Designing a minibinder against a Nif3-like protein

The target is the Nif3-like dinuclear metal center hexameric protein from Mycoplasmopsis pullorum.

Target sequence: MQIKKITDYLLNKYPLSNAEIWDPTGWAIKFRLSEKLTGVMIAIDLTKEVLEKAIELNCNLIITHHPFLFEKTRELELLKAPYKKEMIQIIREKRINVIGFHTNYDNDAYGTSYQIARYLGMENNVTYKDFGYPVSVSYNIKFNAVIHK

Starting binder sequence: GFIIVIETPESSLVIDDADSKEEKLEAVREAREEFEKRDDPAAKAAAVLLRAIFEAIKKSDDDDKSDKEILEFIALAIMAMNVMEFLLEEAKKS

Modelled complex:
């Protein structure tokens, strides 16, 4: 399976146009997507520990919820987050593709809020606005009480 | 073959596409049982993720290794990860 097949599927399902205007979601670092997938790492954040494990496990695709890169240029990113310099260098040397699915995922009709309601057995508390967008979930119970039990 | 790695602060779940359905289910069940021994919110959130993954594997056809099933599983893993993250973040607010 090519890397492109996964990322095209996900981007079609969760289009970048669905994201908040401020959100740097999507491609952080991209190489030849026609290459064969060796492994896919799925994580909340691309941390140093996540990167080290992706290398150990021979992953050439990393999918995160939180964007790895926030700034418009690599130069500005490294000014604000100098610790990323070594990480970006390693990612380039290993040719690891990095993509985020942030608010483009969260804003989907069957995104984070809907799935939380479904998981907790509260699908009937889901409300839709104007053909289901944006999706909102009515929570009458605090999640702390659900989790603590 | 390739691997699918679902990485959390609490655990690393590694699923080899080449493994049988039964092997995949056993690996996920073993990881889930470790978190079910704990009573803290992080363990409960991790168990949620692993239950969702377990059910997805259980519903798959062992003889059907189509790209469609793989792609749908990856999308479900992303979804389950986001649910777990939300539950962990809500627990921190208490």
């Amino acid at each position: 399976m090519q890397i492109k097949k996964i990322t095209d599927y996900l981007l079609n399902k969760y289009p970048l146009s669905n994201a908040e205007i401020w959100d740097p979601t999507g491609w952080a670092i991209k190489f030849r997507l026609s290459e064969k997938l060796t492994g896919v790492m799925i994580a909340i954040d691309l941390t140093k520990e996540v990167l080290e494990k992706a290398i150990e496990l021979n992953c050439n695709l990393i999918i995160t919820h939180h964007p790895f890169l926030f700034e418009k240029t690599r130069e500005l990113e490294l000014l604000k987050a100098p610790y990323k310099k070594e990480m970006i260098q390693i990612i380039r040397e290993k040719r690891i593709n990095v993509i985020g699915f942030h608010t483009n995922y969260d804003n989907d009709a069957y995104g984070t809020s809907y799935q939380i309601a479904r998981y907790l057995g509260m699908e009937n508390n889901v409300t839709y606005k104007d053909f289901g967008y944006p999706v909102s979930v009515s929570y009458n119970i605090k999640f702390n009480a659900v989790i603590h039990k | 073959g390739f691997i699918i790695v679902i990485e959390t602060p609490e655990s690393s779940l590694v699923i080899d596409d080449a493994d049988s359905k039964e092997e995949k289910l056993e690996a996920v069940r073993e990881a889930r049982e470790e978190f079910e021994k704990r009573d803290d919110p992080a363990a409960k959130a991790a168990a949620v993720l692993l239950r969702a993954i377990f059910e997805a594997i259980k519903k798959s056809d062992d003889d059907d290794k189509s790209d469609k099933e793989i792609l749908e599983f990856i999308a479900l893993a992303i979804m389950a990860m986001n649910v777990m993250e939300f539950l962990l973040e809500e627990a921190k607010k208490s």

All structures and outcomes here are model-based predictions, untested by experiment.

Round 1. Q: Could F2E with L71A strengthen binding over the parent (the best design so far, initially the starting binder)? A: No, predicted binding falls sharply. In the parent, Phe2 rests on target Leu37 and Thr38, and Leu71 on target Met1, Lys5, Ile6 and Tyr9. The variant docks differently, with Glu2 and Ala71 only grazing target Lys129 and Phe131, respectively. Lost hydrophobic anchoring is a plausible cause, though neither substitution is isolated.

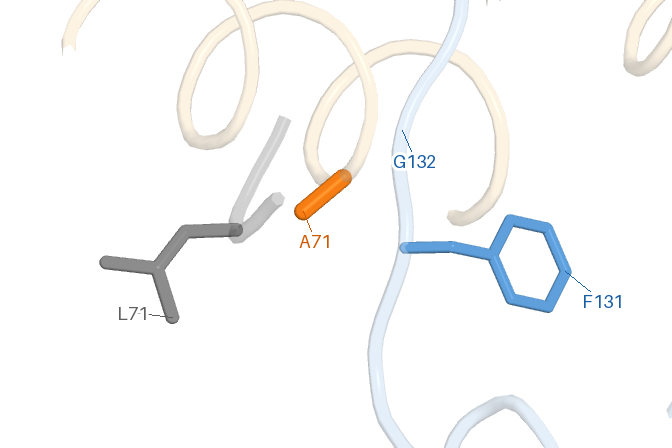
L71A near target Phe131 and Gly132, with the old binder laid onto the new pose; the old side chain is gray, the new one orange and target residues blue. In every panel, a dashed line is a polar contact in that particular model; the discussion ignores those that don't recur across predictions.

Round 2. Q: What's the binding outcome of V5I, A77S and F86Y? A: A predicted reduction. Ile5, in the binder's first strand, keeps its backbone hydrogen bonds to target Val40 and Ile42 and reaches target Cys59, but binder Ile3 loses target Leu57. Tyr86 retains target Ile116 but loses Phe143, while Ser77, like the alanine, only brushes target Ile42. The lost packing may outweigh the gain.

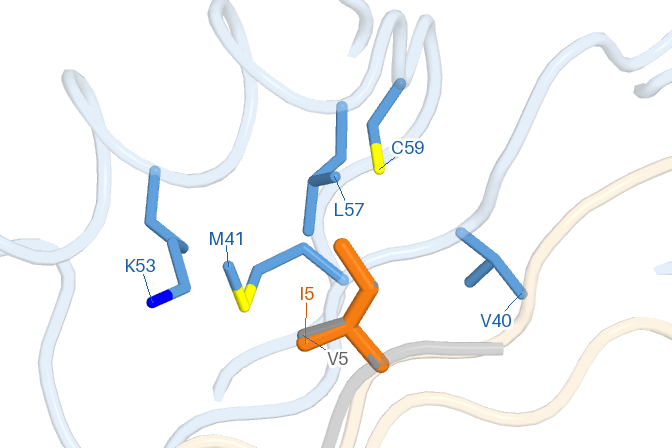
V5I with target Val40, Met41, Lys53, Leu57 and Cys59.

Round 3. Q: What does D67L do to affinity for the target? A: It lowers predicted affinity greatly. Asp67, in the binder's third helix, lies against target Met1 and forms a salt bridge with target Lys5. Leucine cannot pair with that charge, which may explain why the variant has no reliable docked structure.

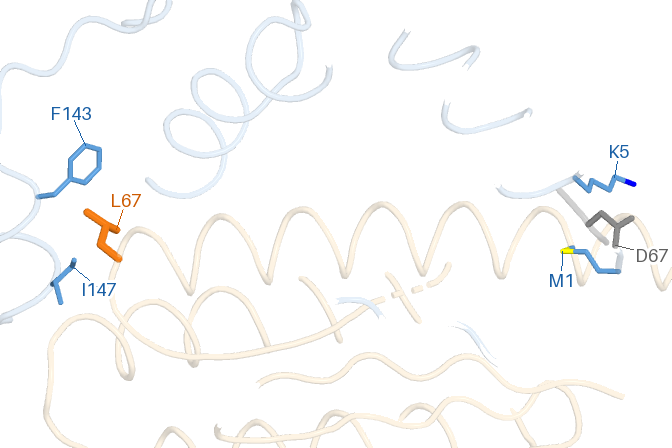
D67L laid onto the parent's pose, with target Met1, Lys5, Phe143 and Ile147.

Round 4. Q: Could K44L, L71I and E72S boost binding? A: No, they likely reduce it severely. Leu44, in the second helix, settles against target Asn144 and Ile147, where lysine made little contact. Ile71 keeps the leucine's partners, and position 72 still skims target Tyr9. However, binder Ala75 loses target Lys13 and binder Ile78 loses target Ile42. The third helix may sit less well, despite new contacts elsewhere.

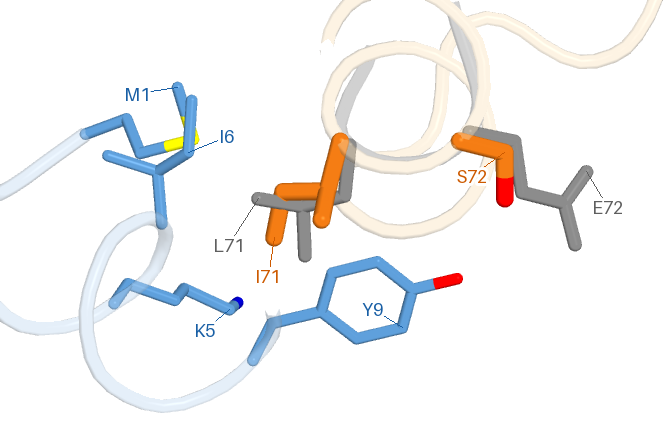
L71I and E72S with target Met1, Lys5, Ile6 and Tyr9.

Round 5. Q: What's the binding outcome of I3V, K44M and N82I? A: A large predicted reduction, with no dependable pose. In the parent, Ile3 pairs with the target's strand and touches its Leu57, Lys44 is peripheral, and Asn82 hydrogen-bonds to target His65 beside Tyr105. Isoleucine's side chain cannot make that bond, so N82I is a suspect, but the substitutions are not separated.

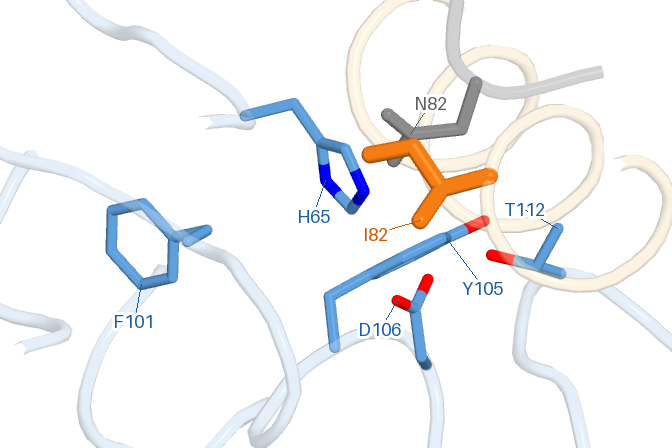
N82I laid onto the parent's pose, with target His65, Phe101, Tyr105, Asp106 and Thr112.

Round 6. Q: What does L71F do to affinity? A: It lowers predicted affinity steeply, and no convincing complex emerges. Leu71 fits against the target helix bearing Lys5, Ile6 and Tyr9. Phenylalanine is also hydrophobic, so shape probably matters here, consistent with the setbacks for variants carrying alanine or isoleucine.

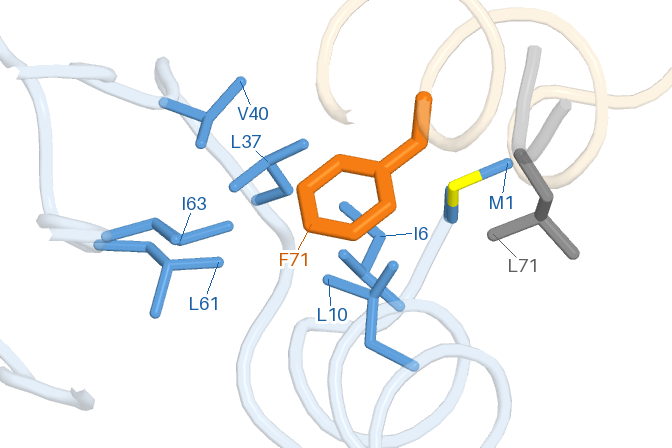
L71F laid onto the parent's pose, with target residues including Met1, Ile6 and Leu10.

Round 7. Q: Could A91T strengthen binding? A: Yes, it likely does, and this variant becomes the parent. Ala91, near the end of the third helix, only grazes target Asn144, and Thr91 has no consistent target partner. The contacts do not explain the gain.

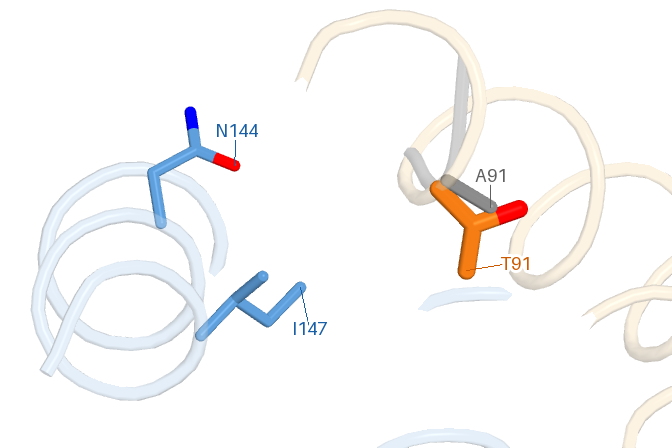
A91T with target Asn144 and Ile147.

Round 8. Q: What's the binding outcome of E7Q? A: A predicted reduction, so the parent stays. In the first strand, Gln7 keeps the glutamate's packing on target Met41 and backbone bond to target Ile42. Being neutral, it gives up the salt bridge to target Lys53, a probable cost, although binder Glu85 gains a hydrogen bond to target His65.

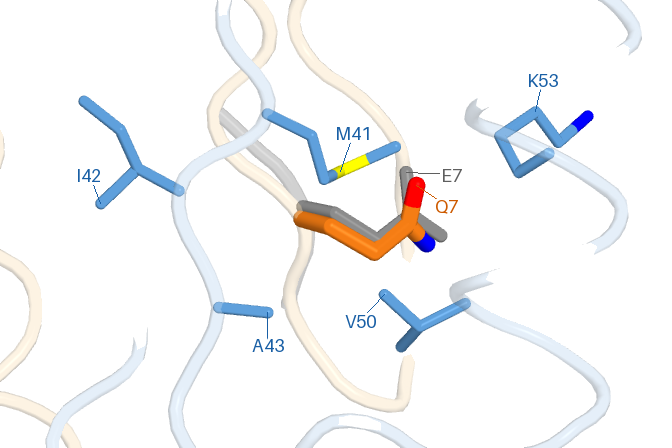
E7Q with target Met41, Ile42, Ala43, Val50 and Lys53.

Round 9. Q: What does E7Q do to affinity when joined by R51D and E90L? A: The combination raises predicted affinity, and all three are carried forward. The contact changes repeat round 8, including the lost salt bridge. Binder positions 51 and 90 have no lasting target contact before or after. One or both of these substitutions apparently more than offset E7Q, for reasons the contacts do not reveal.

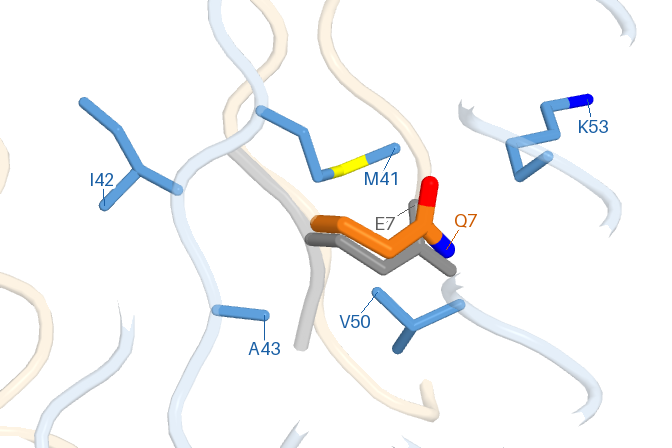
E7Q with target Met41, Ile42, Ala43, Val50 and Lys53.

Round 10. Q: Could E85H boost binding? A: Yes, it likely does, and it joins the parent. Glu85, in the third helix, touches target Ile44 and hydrogen-bonds to target His65 and His66. His85 forgoes those bonds and packs against Ile44 and His66. A ring may suit this spot better than a charged carboxylate, which is costly to strip of water.

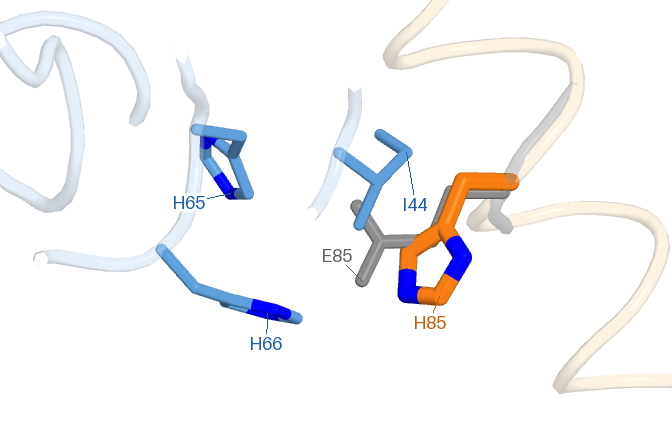
E85H with target Ile44, His65 and His66.

Round 11. Q: What's the binding outcome of F2K, I74Y and F86M? A: A large predicted reduction. Lys2 keeps target Leu37 but loses Met1 and Thr38, and Met86 keeps target Thr112 and Ile116 but loses Val146 and Ile147. The bulkier Tyr74 extends beyond target Ile6 to Leu37 and Val40, while binder Ile4 loses Val40. Crowding and the missing phenylalanine rings could both contribute.

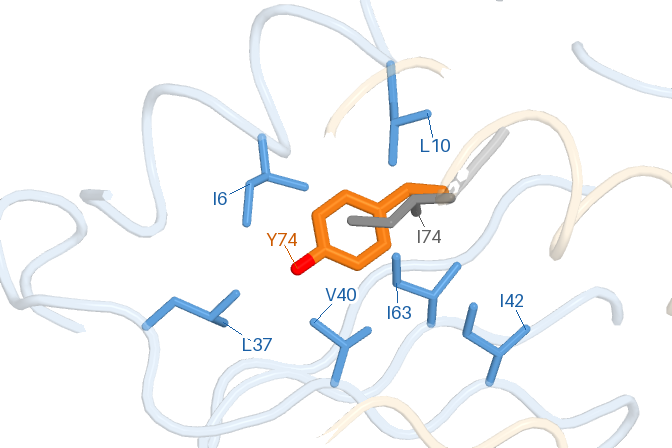
I74Y with target Ile6, Leu10, Leu37, Val40, Ile42 and Ile63.

Round 12. Q: What does V5W do to affinity? A: It lowers predicted affinity sharply. Val5 bonds through its backbone to target Val40 and Ile42 and nestles against Met41 and Leu57. Trp5 merely brushes Ile42, and binder Ile3 loses its backbone bond to target Thr38. The large ring seems to pry the paired strands apart.

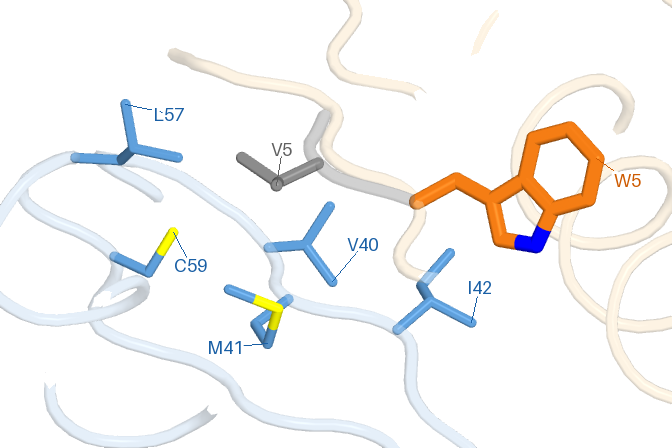
V5W with target Val40, Met41, Ile42, Leu57 and Cys59.

Round 13. Q: Could A75E with M79Q strengthen binding? A: Yes, the pair likely does, and both are kept. In the third helix, Ala75 only touches target Lys13. Glu75 forms a salt bridge with it, hydrogen-bonds to target Tyr9 and Tyr14, and packs against Leu10. Gln79 keeps the methionine's contact with target Gln115, adds Tyr105 and also hydrogen-bonds to Tyr14. These polar groups appear to complement the lysine and tyrosine hydroxyls, though their separate contributions are unknown.

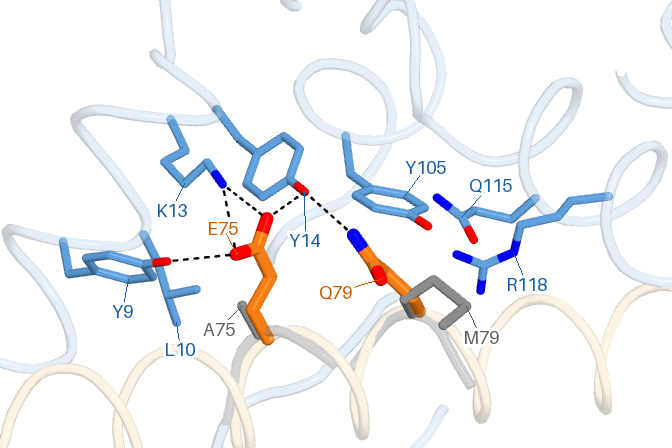
A75E and M79Q with target residues including Tyr9, Lys13, Tyr14, Tyr105 and Gln115.

Round 14. Q: What's the binding outcome of I3V alone? A: No meaningful predicted shift, so the parent stays. Val3 preserves the backbone bonds to target Thr38 and Val40. It loses target Leu57, which binder Val14 now touches, perhaps compensating. This tolerance suggests that I3V was not the main problem in round 5.

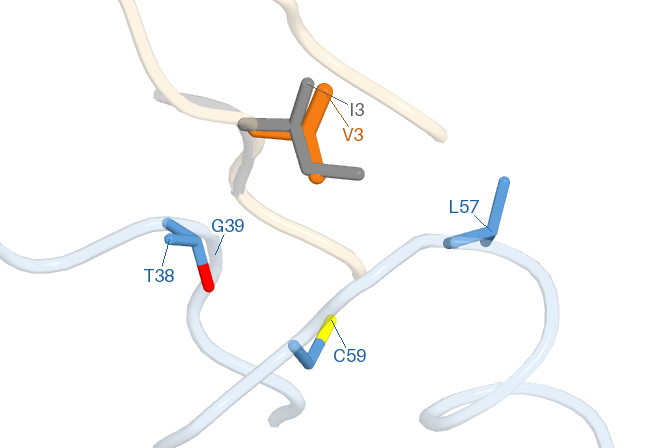
I3V with target Thr38, Gly39, Leu57 and Cys59.

Round 15. Q: What does K68Q do to affinity? A: It leaves predicted affinity about the same and is not adopted. Lys68, in the third helix, has no stable target contact, and Gln68 only skims target Tyr9, so little is probably at stake.

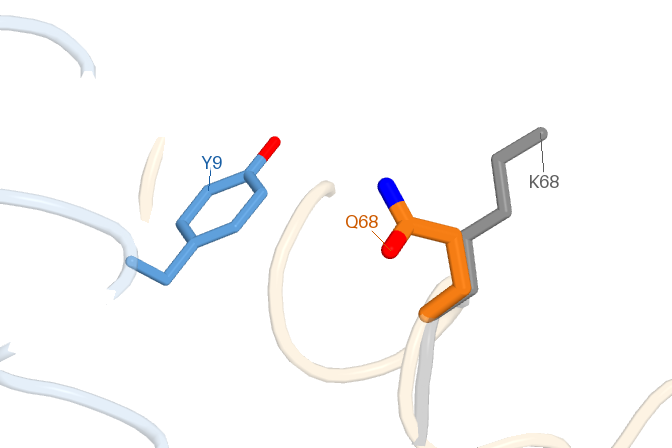
K68Q with target Tyr9.

The best design comes from round 13 and carries E7Q, R51D, A75E, M79Q, E85H, E90L and A91T. Its predicted binding is far better than the starting binder's, and its modelled interface is confident.

Final binder sequence: GFIIVIQTPESSLVIDDADSKEEKLEAVREAREEFEKRDDPAAKAAAVLLDAIFEAIKKSDDDDKSDKEILEFIELAIQAMNVMHFLLELTKKS

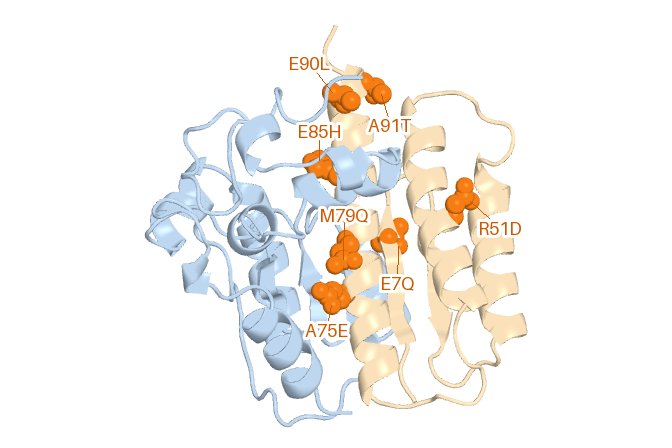
The final complex, with the target pale blue, the binder pale orange and side chains that differ from the start as orange spheres.

What does this target want from a binder? The predictions favor a strand and a helix working together. Binder positions 3 to 7 pair backbone to backbone with the target between Thr38 and Ile42, with compact valine at 5 and either isoleucine or valine at 3. Along the helix, they favor a negative charge at 67 for target Lys5, leucine at 71, and glutamate at 75 together with glutamine at 79 for target Tyr9, Lys13 and Tyr14. Histidine is preferred to glutamate at 85, against target Ile44 and His66.

Binder Phe2, Ile74, Asn82 and Phe86 look worth keeping, although they are changed only in combinations, while Ile78 and Val83 supply hydrophobic packing that goes untested. The predictions disfavor bulky rings at 5 and 71, leucine in place of the charge at 67, and neutralizing binder Glu7 on its own.